# A nanobody against CinA, swap by swap

The target was the putative competence-damage inducible protein CinA from Malacoplasma.

Target sequence: MNYKEIIINELLKSKLTLGIAESVTGGMIASTFVDVPNASKVFKGGIVAYTDFAKKELLRVNGDTLDKYTAYSANVAREMAKGIRDKLKTDISISVTGHAGPFNNVDINEYRECKAYFCIIIVDKAYDFEITLKDEGKTNNRITIVSKIIEELFKLVYRPDKFNE

Starting nanobody: QVQLVESGGGLVQAGGSLRLSCAASGFTLSDKDNAWFRRAPGKEREFVAAIVKDSGITFYTDSVKGRFTISRDHAKNTVSLQMNSLRPEDTAVYYCATYDYDTKRAYWGQGTRVTVSA

Folding the sequences together gives this model.
């Protein structure tokens, strides 16, 4: 299924813009959308804020939020989404942060369950999501995260009223 | 050319079930978004359920979530709407529709009547 093409077409039709803030996915969400023709008319850009420092400096994530909840939290994901929205003035803003591995189990006692958190803001309404991941490898888990984000975005922007046009 | 034919409507008591079916000729349903709409007496046609091309992701209007299930049968080139726990407010003419992303056009069936008695 090519949700990315349908999403871009729906956003083009609605004249809505998209901004993306990534951590764990390392730019994979943005890469997915730039594959699509006319993506530049919708996708305004993104930031890879891989470290706490980058989240603070590039997206204005509050240091107190990082201290209290860590980067692996819905709280930080929401602030990242607000940060990219405010920086790029986008109608739709996506963020993702979390832990997708590693396999070496260095953190197994505290991170037996790997989780990702993402937020989608449409104008002023935020939608928060959490994904519990299996230990299936960091690369596979990053692909899973991207797929879920695309699916949830698609659900939010899909317009059944197109049947009536 | 493109033709959609609904079937399975009828009279049913509240709490009962019906299964609507929509058969397509002239195109493949899985290459299109498929949807059910309904028009109650005195009301405008409203969205009920959709199933997205290829992926099969489904959407439902809030009033039917958990009670209605849209599905496709690729071998028979049909889309169905299983309607459970029916209520009198579900009384309507139900229409099958498809949306073609290449032509940007929707195609509609003629509708099948569902009446839910108290």

Every structure and every verdict on binding here came from computation, and none was measured.

## The CDR1 and CDR2 loops

We began with K32F, in the nanobody's CDR1, numbering sequentially along the chain. The lysine had no lasting contact with the target.

The variant ranked far better than the start and became the incumbent, the design on which the next swap was made. The phenylalanine found no lasting partner either, and the binder's D54 loosened its contact with the target's M1, so the contacts did not explain the gain. An effect on the shape of CDR1 was one possibility.

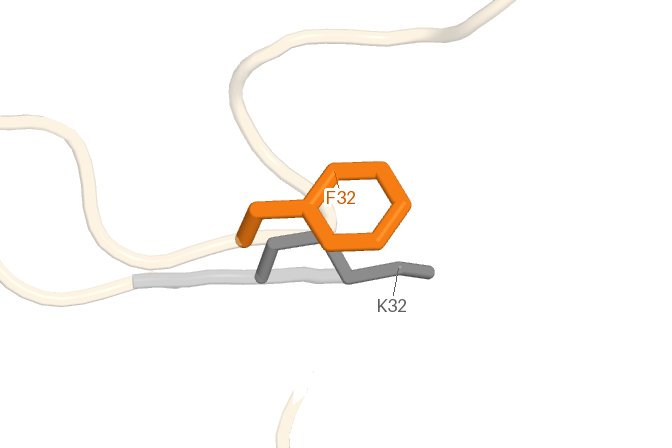
K32F, with the old side chain in gray and the new one in orange; target residues, blue in these close-ups, were too distant to be drawn here. These views use one predicted model apiece and draw its polar contacts as dashes; only those that persist from model to model count as bonds in the text.

Next came F59W in CDR2, where the phenylalanine lay against the target's F154, K155 and Y158.

This variant scored far below the incumbent. Tryptophan reached the same residues, so we could not blame a lost partner. Perhaps its larger ring system fitted less comfortably at the end of that target helix.

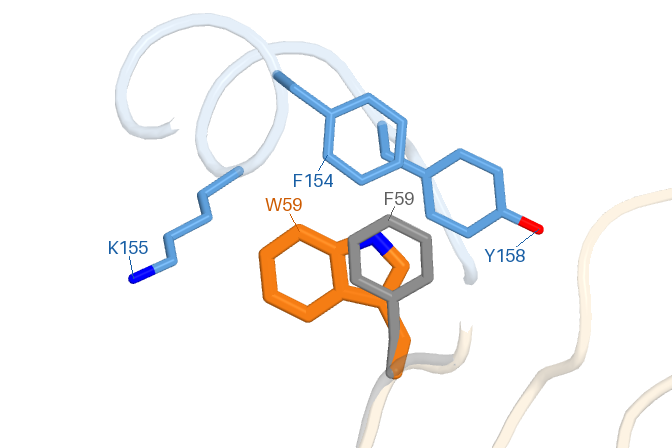
F59W beside the target's F154, K155 and Y158, with the old binder laid onto the new pose.

Back in CDR1, A35M lengthened a small side chain that touched the target's F163.

The swap was expected to reduce affinity sharply, and the variant could not be placed on the target with confidence. In the starting complex, F163 was also surrounded by the binder's F37, A97, Y99, A106 and W108. Alanine probably left room for the ring in that pocket, and methionine may have filled it.

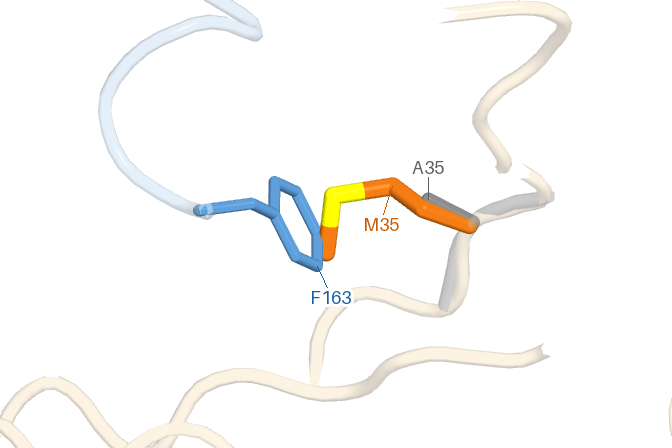
A35M and the target's F163, with the variant laid onto the earlier design's pose.

With D54V we returned to CDR2, where the aspartate only grazed the target's M1.

The variant ranked far worse and gave no reliable model of the complex. So faint a contact hardly accounted for so large a drop. Valine branches close to the backbone and is often a poor fit in turns, so it may have disturbed the loop itself.

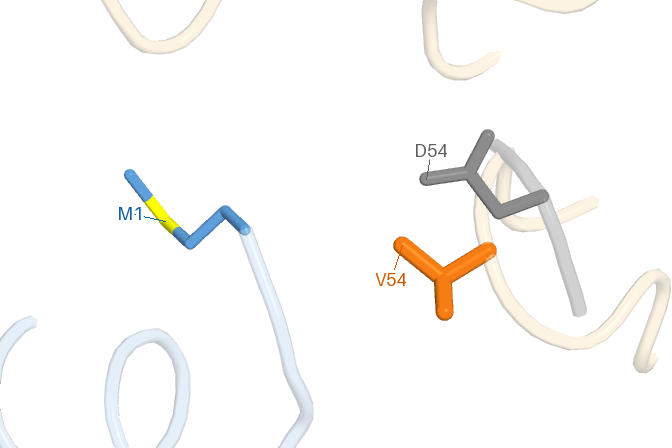
D54V near the target's M1, with the variant superimposed on the earlier pose.

A35W then put tryptophan in place of the alanine that met the target's F163.

It scored far below the incumbent, with no trustworthy binding arrangement. Pairing one aromatic ring with another can be favorable, but only where both fit. As with methionine, the likely trouble was that the binder now occupied space the target's ring needed.

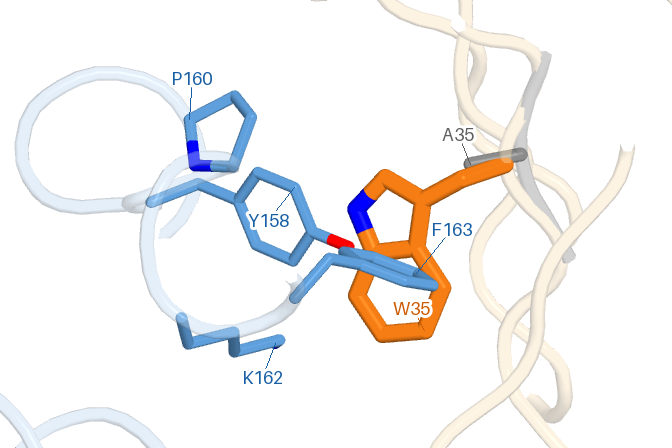
A35W on the earlier pose, with the target's Y158, P160, K162 and F163.

## In and around the contacts with the target's helices

In CDR3 we came to Y101W. The tyrosine touched the target's M1, I6 and K162, and it also made a hydrogen bond to that lysine.

This swap was expected to reduce affinity. Tryptophan stayed against I6 and K162 and reached the target's E10, but the M1 contact and the hydrogen bond were gone. The new contact apparently did not make up for those losses, which suggested that the smaller, hydroxyl-bearing ring suited this partly polar spot.

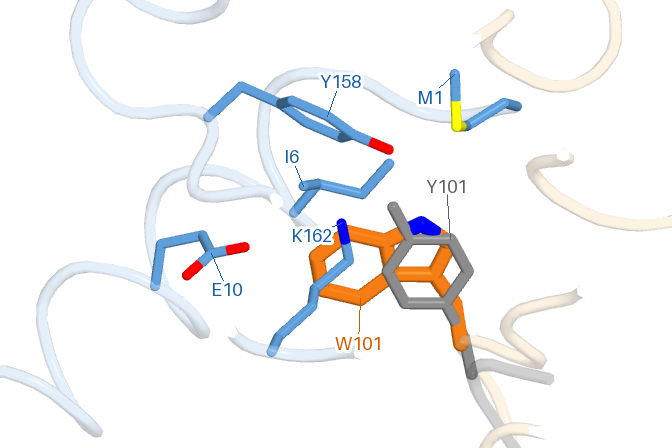
Y101W among the target's M1, I6, E10, Y158 and K162.

F59D put a short, acidic side chain where the phenylalanine rested on the target's F154, K155 and Y158.

The variant ranked far worse, and its position on the target was left uncertain. We might have imagined aspartate pairing with K155, but losing a ring among aromatic neighbors probably mattered more. Together with F59W, this pointed to a need for both the nonpolar character and the size of phenylalanine.

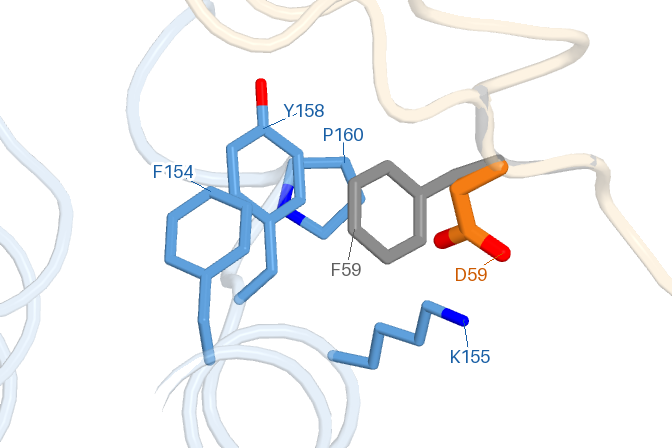
F59D on the earlier pose, beside the target's F154, K155, Y158 and P160.

G56D introduced the same acidic side chain at a CDR2 glycine that had no persistent contact with the target.

It scored above the incumbent and took its place, so we carried K32F/G56D forward. The aspartate had no persistent contact either, but things shifted around it. The binder's A50 now met the target's Y158, its V52 met I6, and its K53 formed a backbone-to-backbone hydrogen bond with M1. Meanwhile the binder's S55 lost its packing and hydrogen bond with the target's Y3, and Y101 let go of I6. Replacing a flexible glycine may have settled CDR2 into a shape better matched to the target's N-terminus.

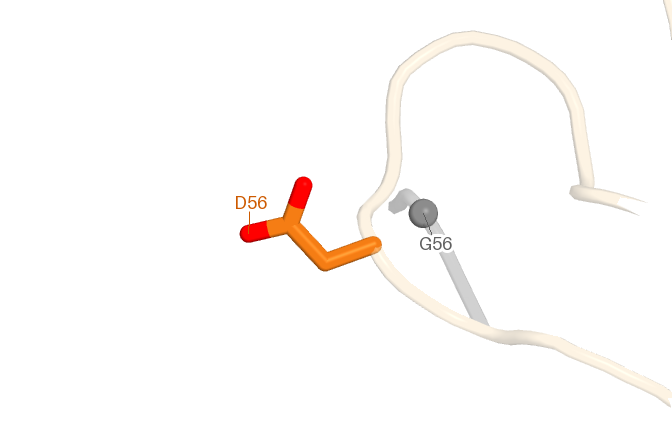
G56D, with the old binder laid onto the new pose and no target residue near enough to draw.

## Around the target's F163

On this new background, A35M came up again. The alanine still sat against the target's F163.

The variant fell far below the incumbent, once more without a dependable model of the complex. Whatever had changed in CDR2, the pocket seemed no more able to hold a long side chain at position 35.

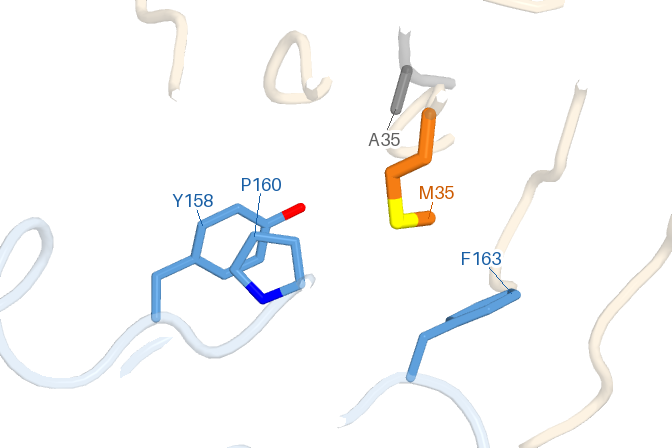
A35M with the target's Y158, P160 and F163.

T98I changed a CDR3 threonine that only brushed the target's F163.

The ranking was essentially unchanged, and the incumbent kept its threonine. Isoleucine brushed F163 just as lightly. Elsewhere, the binder's D33 gained packing against Y158 and its I57 reached the target's E151 and K155, while the contacts that had arrived with G56D disappeared. Those changes may have offset one another, and position 98 itself seemed to contribute little to the pocket.

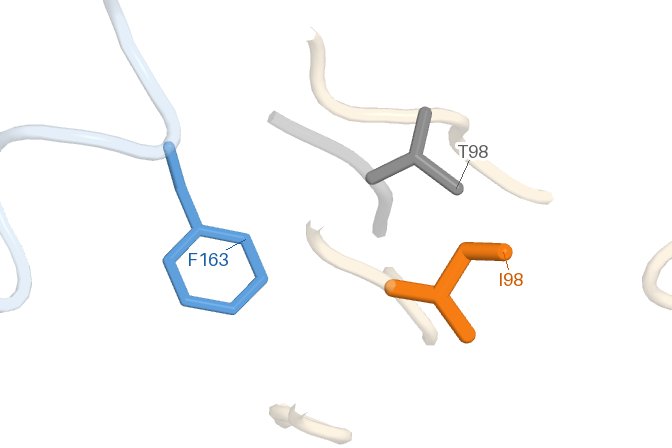
T98I near the target's F163.

One residue along, Y99R replaced a tyrosine that lay against the target's K162 and F163.

A large loss of affinity was predicted. Arginine still touched F163 and made a hydrogen bond to the backbone of K162, but it no longer packed against that lysine. Among other shifts, the salt bridge between the binder's D33 and K162 was lost. A plausible reading was that a positive charge beside the lysine upset this pairing, whereas the neutral ring had supported it.

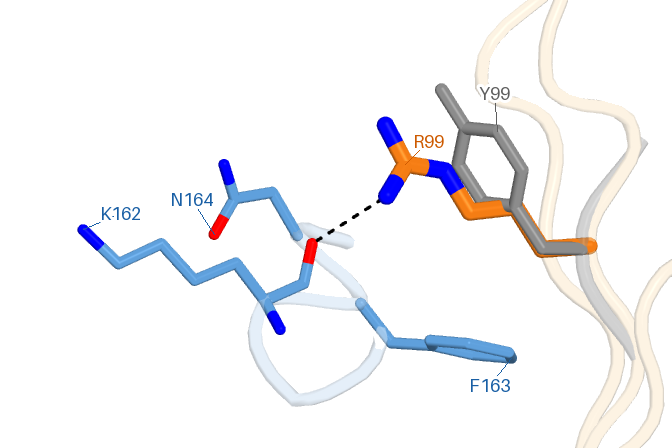
Y99R with the target's K162, F163 and N164, the old binder laid onto the new pose.

A106M, also in CDR3, enlarged another alanine in contact with the target's F163.

This variant ranked far worse, and no convincing placement emerged. We had no new contacts to inspect, but the result echoed position 35: a methyl group probably lined the pocket well, while a longer chain crowded it.

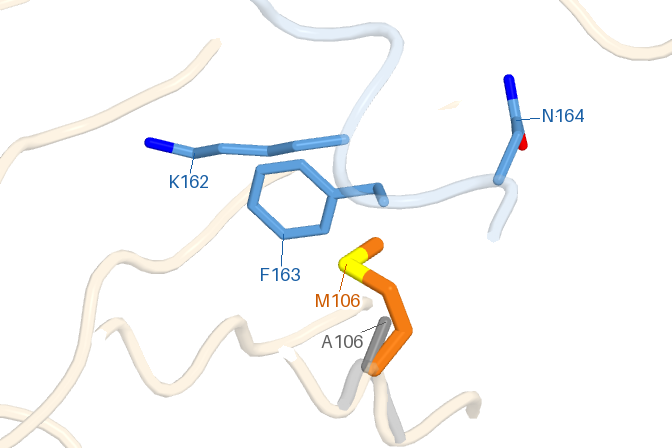
A106M on the earlier pose, with the target's K162, F163 and N164.

## The target's two terminal segments

D33V exchanged a charged CDR1 residue for a nonpolar one. The aspartate made a hydrogen bond to the target's Y158 and a salt bridge with its K162.

The swap was expected to reduce affinity greatly, and the complex could not be modelled with confidence. Valine could supply neither polar interaction, which was the likely cause. That reading agreed with Y99R, where a large drop had accompanied the loss of the same salt bridge.

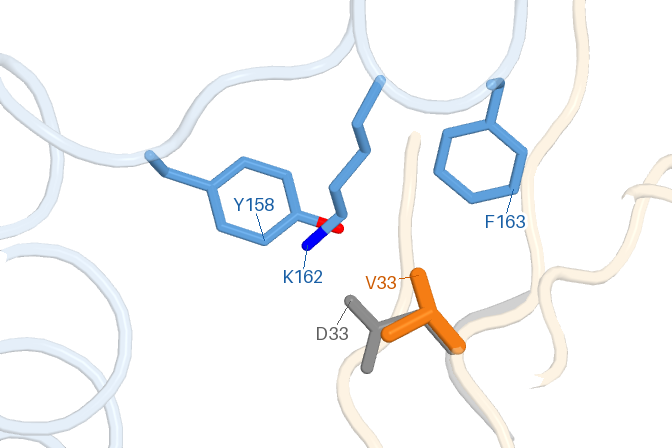
D33V on the earlier pose, beside the target's Y158, K162 and F163.

I57L moved a branch point within a CDR2 side chain. The isoleucine touched the target's N2, Y3, I6 and F154.

The variant scored about level with the incumbent and was not kept. Leucine held on to F154 and picked up K155, giving up the N-terminal contacts. Nearby, the binder's hydrogen bonding to the target's M1 was rearranged. Either aliphatic side chain seemed able to find useful packing on these helices.

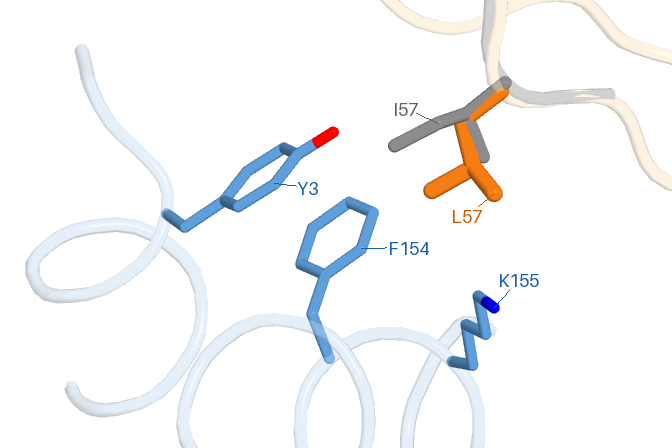
I57L with the target's Y3, F154 and K155, the old binder laid onto the new pose.

D54G removed the side chain from a CDR2 residue whose backbone was by now hydrogen-bonded to the backbone of the target's M1.

Predicted affinity stayed about the same, and the incumbent remained. Glycine made only a glancing contact with M1, so neither the charge nor that hydrogen bond appeared essential here. This fitted the idea that valine's shape had been the problem in D54V, although that swap had been made before G56D added a nearby aspartate.

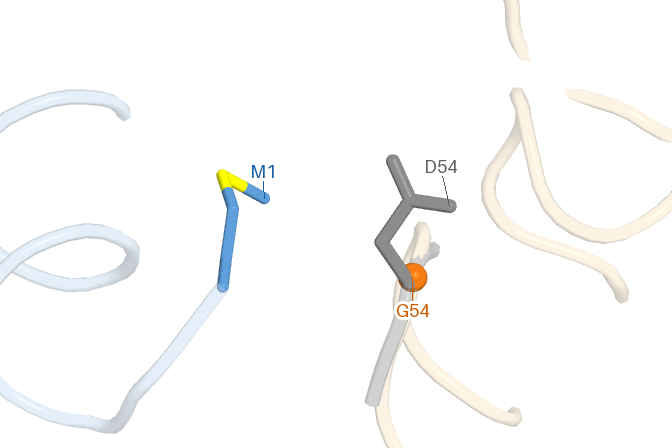
D54G beside the target's M1.

## The interface as a whole

The best design was K32F/G56D. It ranked far better than the start, and its interface was predicted with moderate confidence.

Final nanobody: QVQLVESGGGLVQAGGSLRLSCAASGFTLSDFDNAWFRRAPGKEREFVAAIVKDSDITFYTDSVKGRFTISRDHAKNTVSLQMNSLRPEDTAVYYCATYDYDTKRAYWGQGTRVTVSA

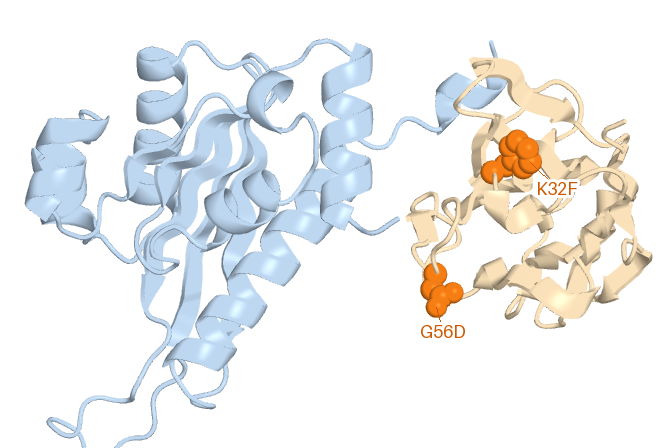
The final complex, with the target in pale blue, the binder in pale orange and the K32F/G56D side chains as orange spheres.

So what did this target want from a binder? The predictions favored an open pocket for its F163, with small alanines at binder positions 35 and 106 and a neutral aromatic tyrosine at 99. The binder's F37, A97 and W108 completed that pocket but were never varied. The predictions also favored aspartate at 33 to engage the target's Y158 and K162, phenylalanine at 59 against F154, K155 and Y158, and tyrosine at 101 for its hydrogen bond to K162.

The gains came from phenylalanine at 32 and aspartate at 56, both without lasting target contacts and possibly acting through loop shape. Leucine at 57, isoleucine at 98 and glycine at 54 were tolerated without benefit. What the predictions argued against was bulk at 35 or 106, tryptophan at 59 or 101, aspartate at 59, arginine at 99, and valine at 33 or 54.